Side-chain chemistry of an antibody Fv against a phage terminal repeat-encoded protein

The site on this terminal repeat-encoded protein, from unclassified Caudoviricetes, poses a mixed chemical problem. Its strands display hydrophobic side chains beside lysines and arginines, while the neighbouring loops are rich in acids and hydroxyl groups. A binder must cover the nonpolar surface without stranding the charges around it.

Target sequence: MNLIFERDDWSVDHEIIIKFKDGNFDWIDPLVSVHEDDGKLVVENERGHTYDYMLDDIEKYRIRVYSSEDIYDVEG

Starting Fv: VH: QVQLVQSGAEVKKPGSSVKVSCKASGGTFSEMDLSWVRQAPGQGLEWMGGIIIDLDVINYAQKFQGRVTITADESTSTAYMELSSLRSEDTAVYYCARDTPYGPGALDIWGQGTMVTVSS VL: DIQMTQSPSTLSASVGDRVTITCRASRDISKRLAWYQQKPGKAPKLLIYLASSLQSGVPSRFSGSGSGTEFTLTISSLQPDDFATYYCQQFLGFGDSTFGGGTKVEIK

Here is the predicted structure of the unmutated complex.
């Protein structure tokens, strides 16, 4: 397991946008965590839903913060 | 100081297409998220679609799905919106606008607008 | 789609008045709401993002509040420069944004 993102300031929202190699995309918020595990990108939202994406299907992704004070832009 | 400068006014016939350009300066174009918003005379604002330039992710409002195409050219720092099958109700000012980095979806920098008139 | 109901559609006020404009969302949009000011012939100007965060350069007499489905823009003491049309906007995600119908603030 390789941790990519973990929410540590619960006053701040985050999102992930995932671009797939086939041209489609997915969008998940509010984020709790993103990690890589066994060839997958594993995304968890605030409601406890988990989403598994095969890394081989992903072209790139971006994690972004909704804070007026801080902005995180993370791409894979 | 980011600026968005749009192409000039256009007069079009019904059934044709229009392509509006939006040139960015003063920032890093590839890091911008842009939206297209229109406003018919005397009417409110209407979101048409947007692009995340770095990811090349594009999405359209359902009302315009199938008629609108949004593109970007990083070599010229220019985004484009093309609306096809024009009708008289497409007469409007068309804006490009940048999503604020602090709250995606909120539009902090706007182009000057491009008037498109559709008349027979 | 999320409908945004903005009220009133027109408001008459005098300089110095406290002005309140409301937006109601057809479902819970969390804090994902912005407010804009627009003057005739000009592009809209962002005032408030994330329901209550004041955009840089906007006077402190503007404030936003609200939660879930009910949102308010307040101008604490109306100035001559504030006669304009105001719009709310929801942005609950990249591909889902709608504006309220607008509120025109006019001289009484």

The heavy chain (HC) and light chain (LC) are each numbered sequentially, and residues without a chain label belong to the target. Every structure, and every verdict on whether binding rises, falls or holds, comes from computation rather than measurement. Each step mutates the reference, the best design so far, and is compared with it.

1. With HC L55E and Y102F, predicted binding is much weaker. No reliable pose emerges. In the reference, HC Leu55 lies against Ile17, Lys60, Tyr61 and Arg62, and HC Tyr102 against Ser67 and Ile71. Placing a carboxylate beside Ile17 may be costly, but this cannot be separated from losing the tyrosine hydroxyl.

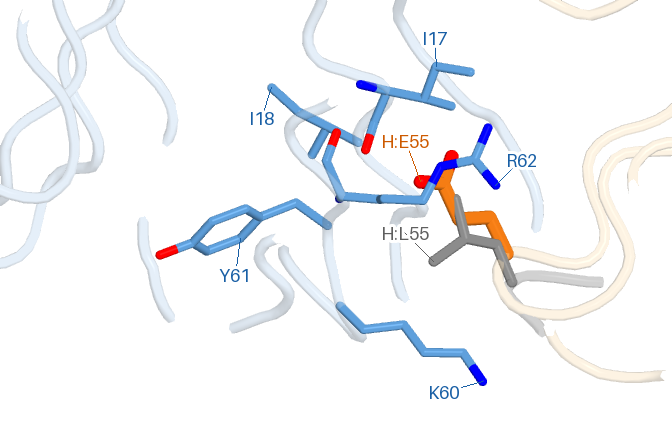
HC L55E laid onto the earlier pose near Ile17, Lys60, Tyr61 and Arg62, with the old side chain gray, the new one orange and target residues blue. Dashes in these pictures mark polar contacts in a single prediction; the discussion ignores those that don't recur across predictions.

2. HC N59D leaves predicted affinity essentially unchanged. Aspartate rests on Phe25 as the similarly shaped asparagine does, although HC Val57 loses Ile17 and HC Pro104 loses Arg64. The reference stands.

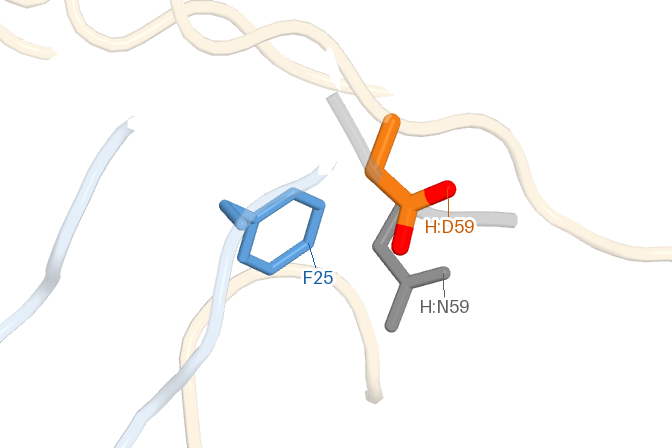
HC N59D beside Phe25.

3. The LC F94I variant is predicted to bind about as well as the reference, which is retained. Isoleucine preserves the contact with Phe25, suggesting that an aromatic ring is dispensable here. The pose shifts, bringing LC Arg32 onto Trp27 and taking HC Val57 off Ile17.

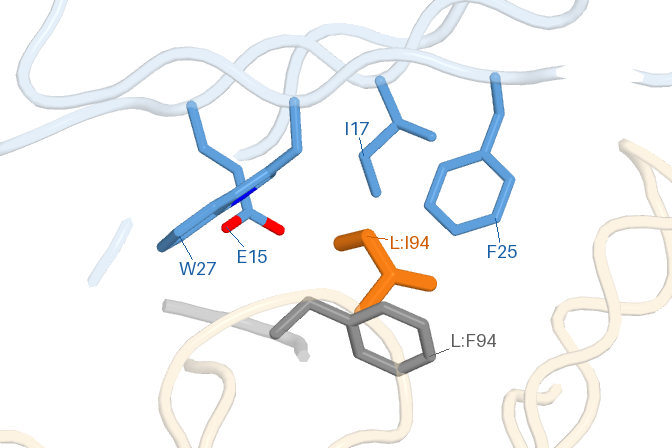
LC F94I among Glu15, Ile17, Phe25 and Trp27.

4. After LC F91Q, predicted affinity increases greatly, and this becomes the reference. The phenylalanine has no persistent target contact, and glutamine only grazes Tyr66. Elsewhere, HC Pro104 gains Val65 and LC Leu50 gains Ser67 and Ser68, while HC Leu55 leaves Arg62. The benefit seems indirect: removing the ring may let neighbouring loops settle around the Tyr66 segment.

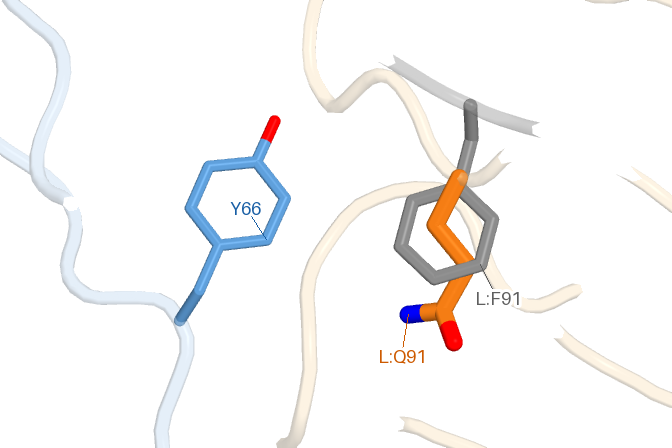
LC F91Q near Tyr66, with the old binder laid onto the new pose.

5. HC P104T makes the modelled interaction far weaker. Proline sits against Arg64, Val65 and Tyr66, whereas threonine keeps only Tyr66. The pose moves, and despite new salt bridges to Arg62 and Glu15, HC Thr100 loses its backbone hydrogen bond to Arg64. Proline's compact, rigid ring probably holds CDR-H3 in a fitting shape.

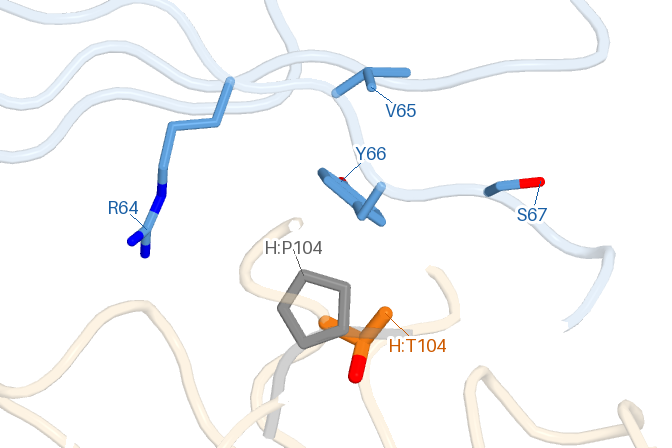
HC P104T beside Arg64, Val65, Tyr66 and Ser67.

6. Combining HC T100H with G103T gives stronger predicted binding, and both are carried forward. Histidine retains the backbone hydrogen bond to Arg64. Where glycine only brushes Ser67, threonine packs against Tyr66; HC Tyr102 also gains Ser68, while HC Pro104 loses Val65. Covering the tyrosine ring plausibly helps, although this step isolates neither mutation.

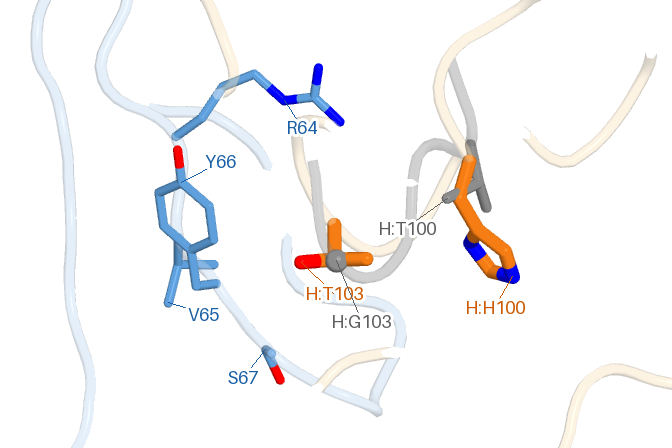
HC G103T and T100H along Arg64, Val65, Tyr66 and Ser67.

7. With HC D54E, predicted affinity holds steady, and the reference is kept. A salt bridge to Lys60 gives way to a backbone hydrogen bond with the same residue. Either acid remains near Glu75, so lengthening the side chain leaves that likely repulsion unresolved.

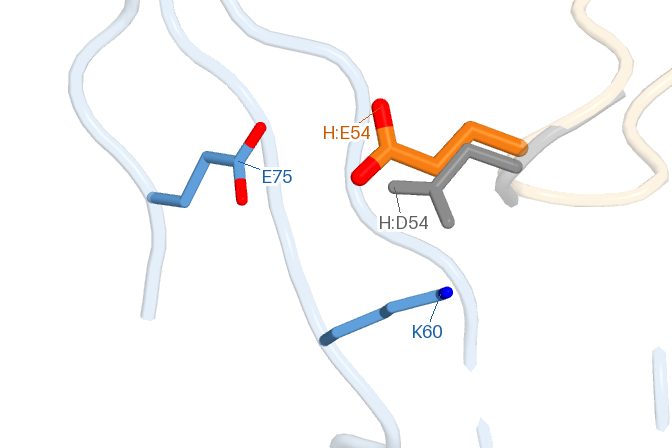
HC D54E with Lys60 and Glu75.

8. A design carrying HC I52V, HC D54E and LC F94M is predicted to bind better and becomes the reference. The shorter valine largely withdraws from Ile17 and Arg62, glutamate behaves as in step 7, and methionine covers Ile17, Phe25 and Trp27 as phenylalanine does. HC Asp56 gains a salt bridge to Lys19, and HC Pro101 a backbone hydrogen bond to Arg64. Since D54E alone is neutral, the hydrophobic substitutions may permit closer polar pairing, but their shares are unknown.

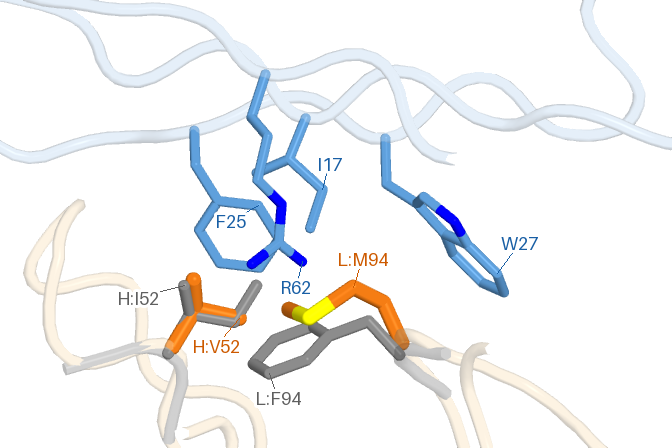
LC F94M and HC I52V with Ile17, Phe25, Trp27 and Arg62.

9. Predicted affinity decreases sharply with HC V52S, L55V and P104F. The complex has no dependable pose. These mutations shrink two hydrophobic side chains near Ile17 and put a bulky ring where proline fits against Glu15, Arg64 and Tyr66. The last change echoes step 5, though any of them could contribute.

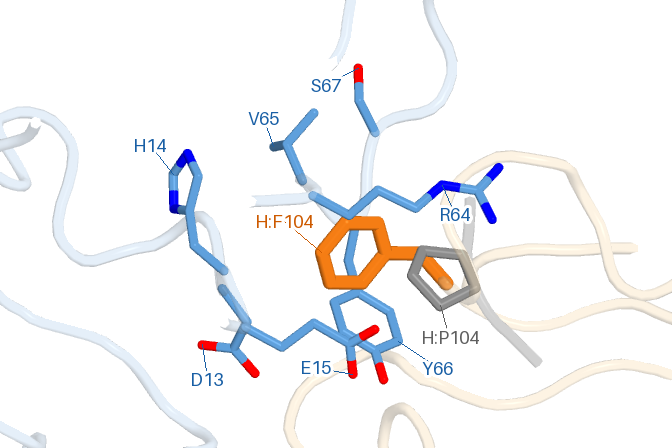
HC P104F laid onto the earlier pose near Glu15, Arg64, Val65 and Tyr66.

10. On introducing HC D99E, the modelled interaction gets much weaker. Aspartate scarcely reaches Arg64, and glutamate forms a salt bridge with it, but HC His100 and Pro101 both lose their backbone hydrogen bonds to that arginine. The larger side chain appears to disturb an arrangement worth more than the new ion pair.

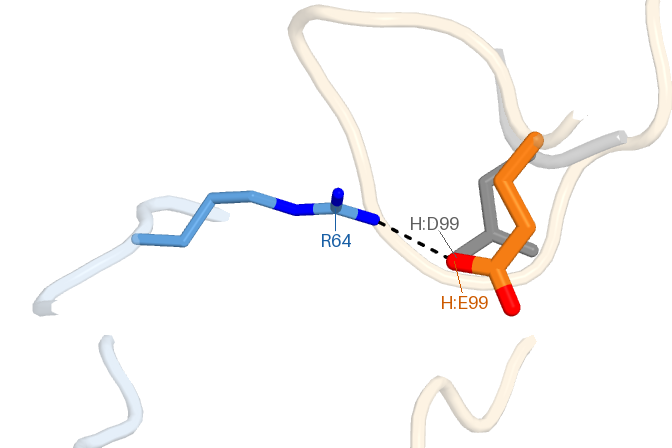
HC D99E beside Arg64.

11. HC I58K, HC T103A and LC M94F together make predicted binding far weaker. HC position 58 remains marginal to Phe25, and the restored phenylalanine touches the same residues as methionine. Alanine gives up Tyr66, and the HC Asp56 salt bridge to Lys19 disappears. Uncovering Tyr66 is a plausible cause, although the mutations are confounded.

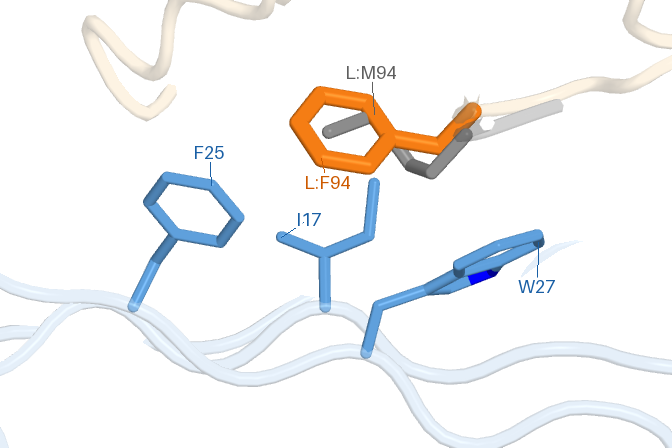
LC M94F against Ile17, Phe25 and Trp27.

12. The variant with HC D56F, HC V57I and LC R32P is predicted to bind much worse. It cannot be placed with confidence. Phenylalanine removes the charge paired with Lys19, isoleucine adds bulk against Ile17, Lys19 and Phe25, and proline cannot reproduce arginine's salt bridges to Asp13 and Asp29. Lost charge pairing or a distorted loop could each be responsible.

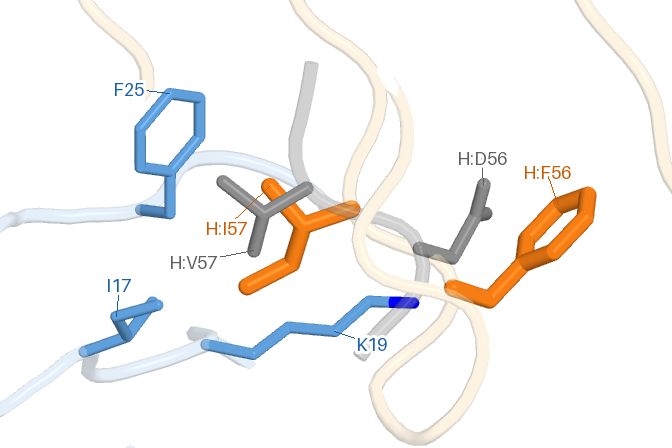
HC V57I and D56F near Ile17, Lys19 and Phe25.

13. For HC Y102E, predicted affinity decreases steeply. Tyrosine lies along Ser68, Glu69 and Asp70, whereas glutamate only skims this region, and the HC Pro101 hydrogen bond to Arg64 is lost. The mutation probably both sacrifices packing and brings negative charge to an acidic loop.

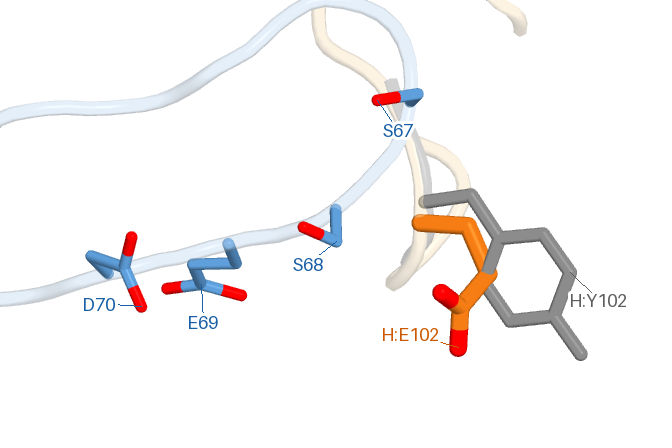
HC Y102E near Ser67, Ser68, Glu69 and Asp70.

14. Pairing HC I58Y with D99Y leaves the modelled interaction much weaker. HC Tyr58 is as peripheral to Phe25 as isoleucine, and HC Tyr99 finds no lasting partner. LC Met94 loses Ile17 and Phe25, and HC Tyr102 loses Ser68. The added bulk may displace other loops, consistent with step 10, but neither mutation is isolated.

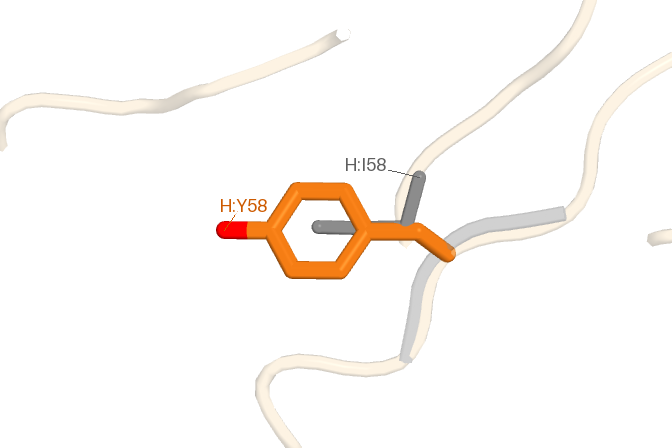
HC I58Y, with the old binder laid onto the new pose and no target residue close enough to draw.

15. LC G93P is predicted to bind far worse. Glycine makes a backbone hydrogen bond to Tyr66, which proline exchanges for contact with Trp27. The pose shifts, and the CDR-H3 hydrogen bonds to Arg64 break. Lacking an amide hydrogen and glycine's flexibility, proline probably cannot support the same backbone geometry.

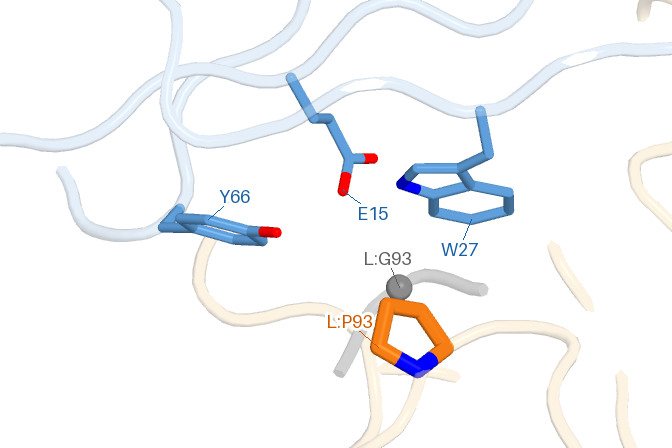
LC G93P with Glu15, Trp27 and Tyr66.

16. With LC R32F, L50V and S53T, predicted binding is substantially weaker. Arginine bridges Asp13 and Asp29 and hydrogen-bonds to Tyr66, whereas phenylalanine hardly meets the target. Valine loses leucine's hold on Tyr66 and Ser67, and LC position 53 trades a faint contact with Ser68 for one with Asp70. The pose shifts and the Arg64 hydrogen bonds go too. Charge and reach both seem relevant, though their effects are entangled.

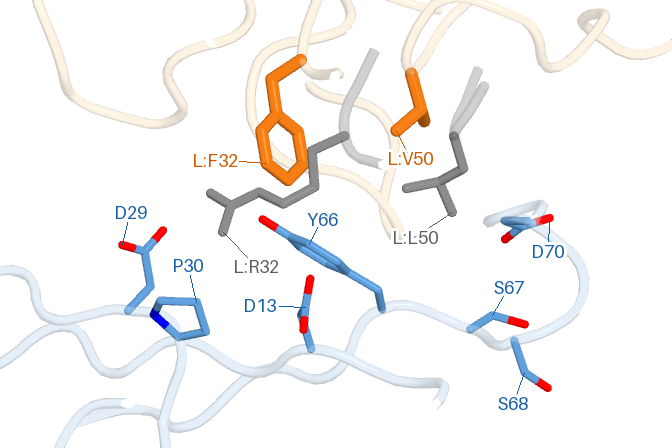
LC R32F and L50V near Asp13, Asp29, Tyr66 and Ser67.

17. Under HC T103S, predicted affinity decreases. Serine only grazes Val65 and Tyr66. HC Tyr102 gains a main-chain hydrogen bond with Ser67 but loses Ser68, and the Lys19 salt bridge disappears, as with the alanine-containing variant of step 11. Because serine keeps the hydroxyl, threonine's methyl group appears to be what secures the packing.

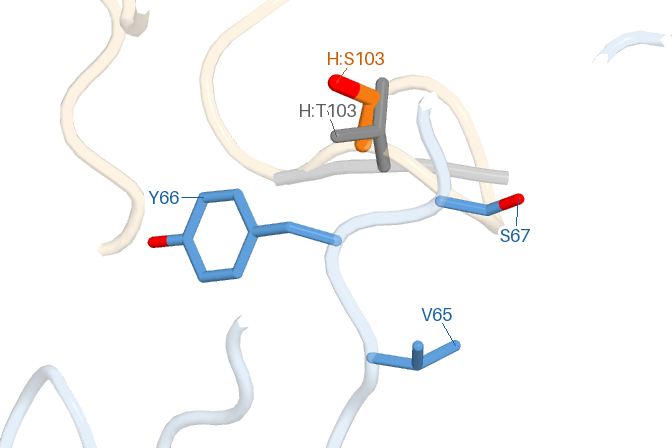
HC T103S beside Val65, Tyr66 and Ser67.

The best design is the reference from step 8, carrying HC I52V, D54E, T100H and G103T with LC F91Q and F94M. Its predicted binding is far stronger than that of the starting Fv, and its interface is modelled with confidence.

Final Fv: VH: QVQLVQSGAEVKKPGSSVKVSCKASGGTFSEMDLSWVRQAPGQGLEWMGGIVIELDVINYAQKFQGRVTITADESTSTAYMELSSLRSEDTAVYYCARDHPYTPGALDIWGQGTMVTVSS VL: DIQMTQSPSTLSASVGDRVTITCRASRDISKRLAWYQQKPGKAPKLLIYLASSLQSGVPSRFSGSGSGTEFTLTISSLQPDDFATYYCQQQLGMGDSTFGGGTKVEIK

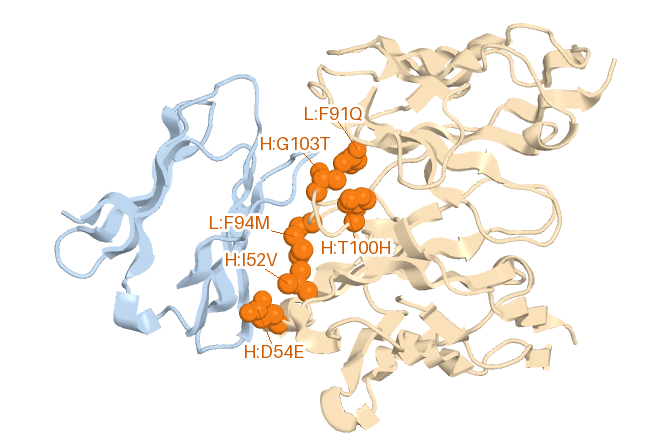
The final complex, with the target pale blue, the binder pale orange and side chains that differ from the start as orange spheres.

The predictions favor hydrophobic cover for Ile17, Phe25 and Trp27, supplied by HC Leu55, HC Val57 and LC Met94. Around Tyr66 they favor threonine at HC 103, proline at HC 104 and glycine at LC 93, with glutamine rather than phenylalanine at LC 91. HC Tyr102 provides a broad, uncharged surface for the adjoining acidic loop, and LC Leu50 adds packing on Tyr66 and Ser67.

Complementary charges complete the modelled interface: LC Arg32 faces Asp13 and Asp29, HC Asp56 faces Lys19, and HC Asp33 faces Arg62 and Arg64, although none is tested alone. HC 54 tolerates either acid, and HC 59 asparagine or aspartate. The predictions disfavor enlarging HC 99, trimming HC 103, placing an acid at HC 102 and altering the loop proline at HC 104 or glycine at LC 93. Above all, they favor preserving the backbone hydrogen bonds between CDR-H3 and Arg64, even over a new salt bridge.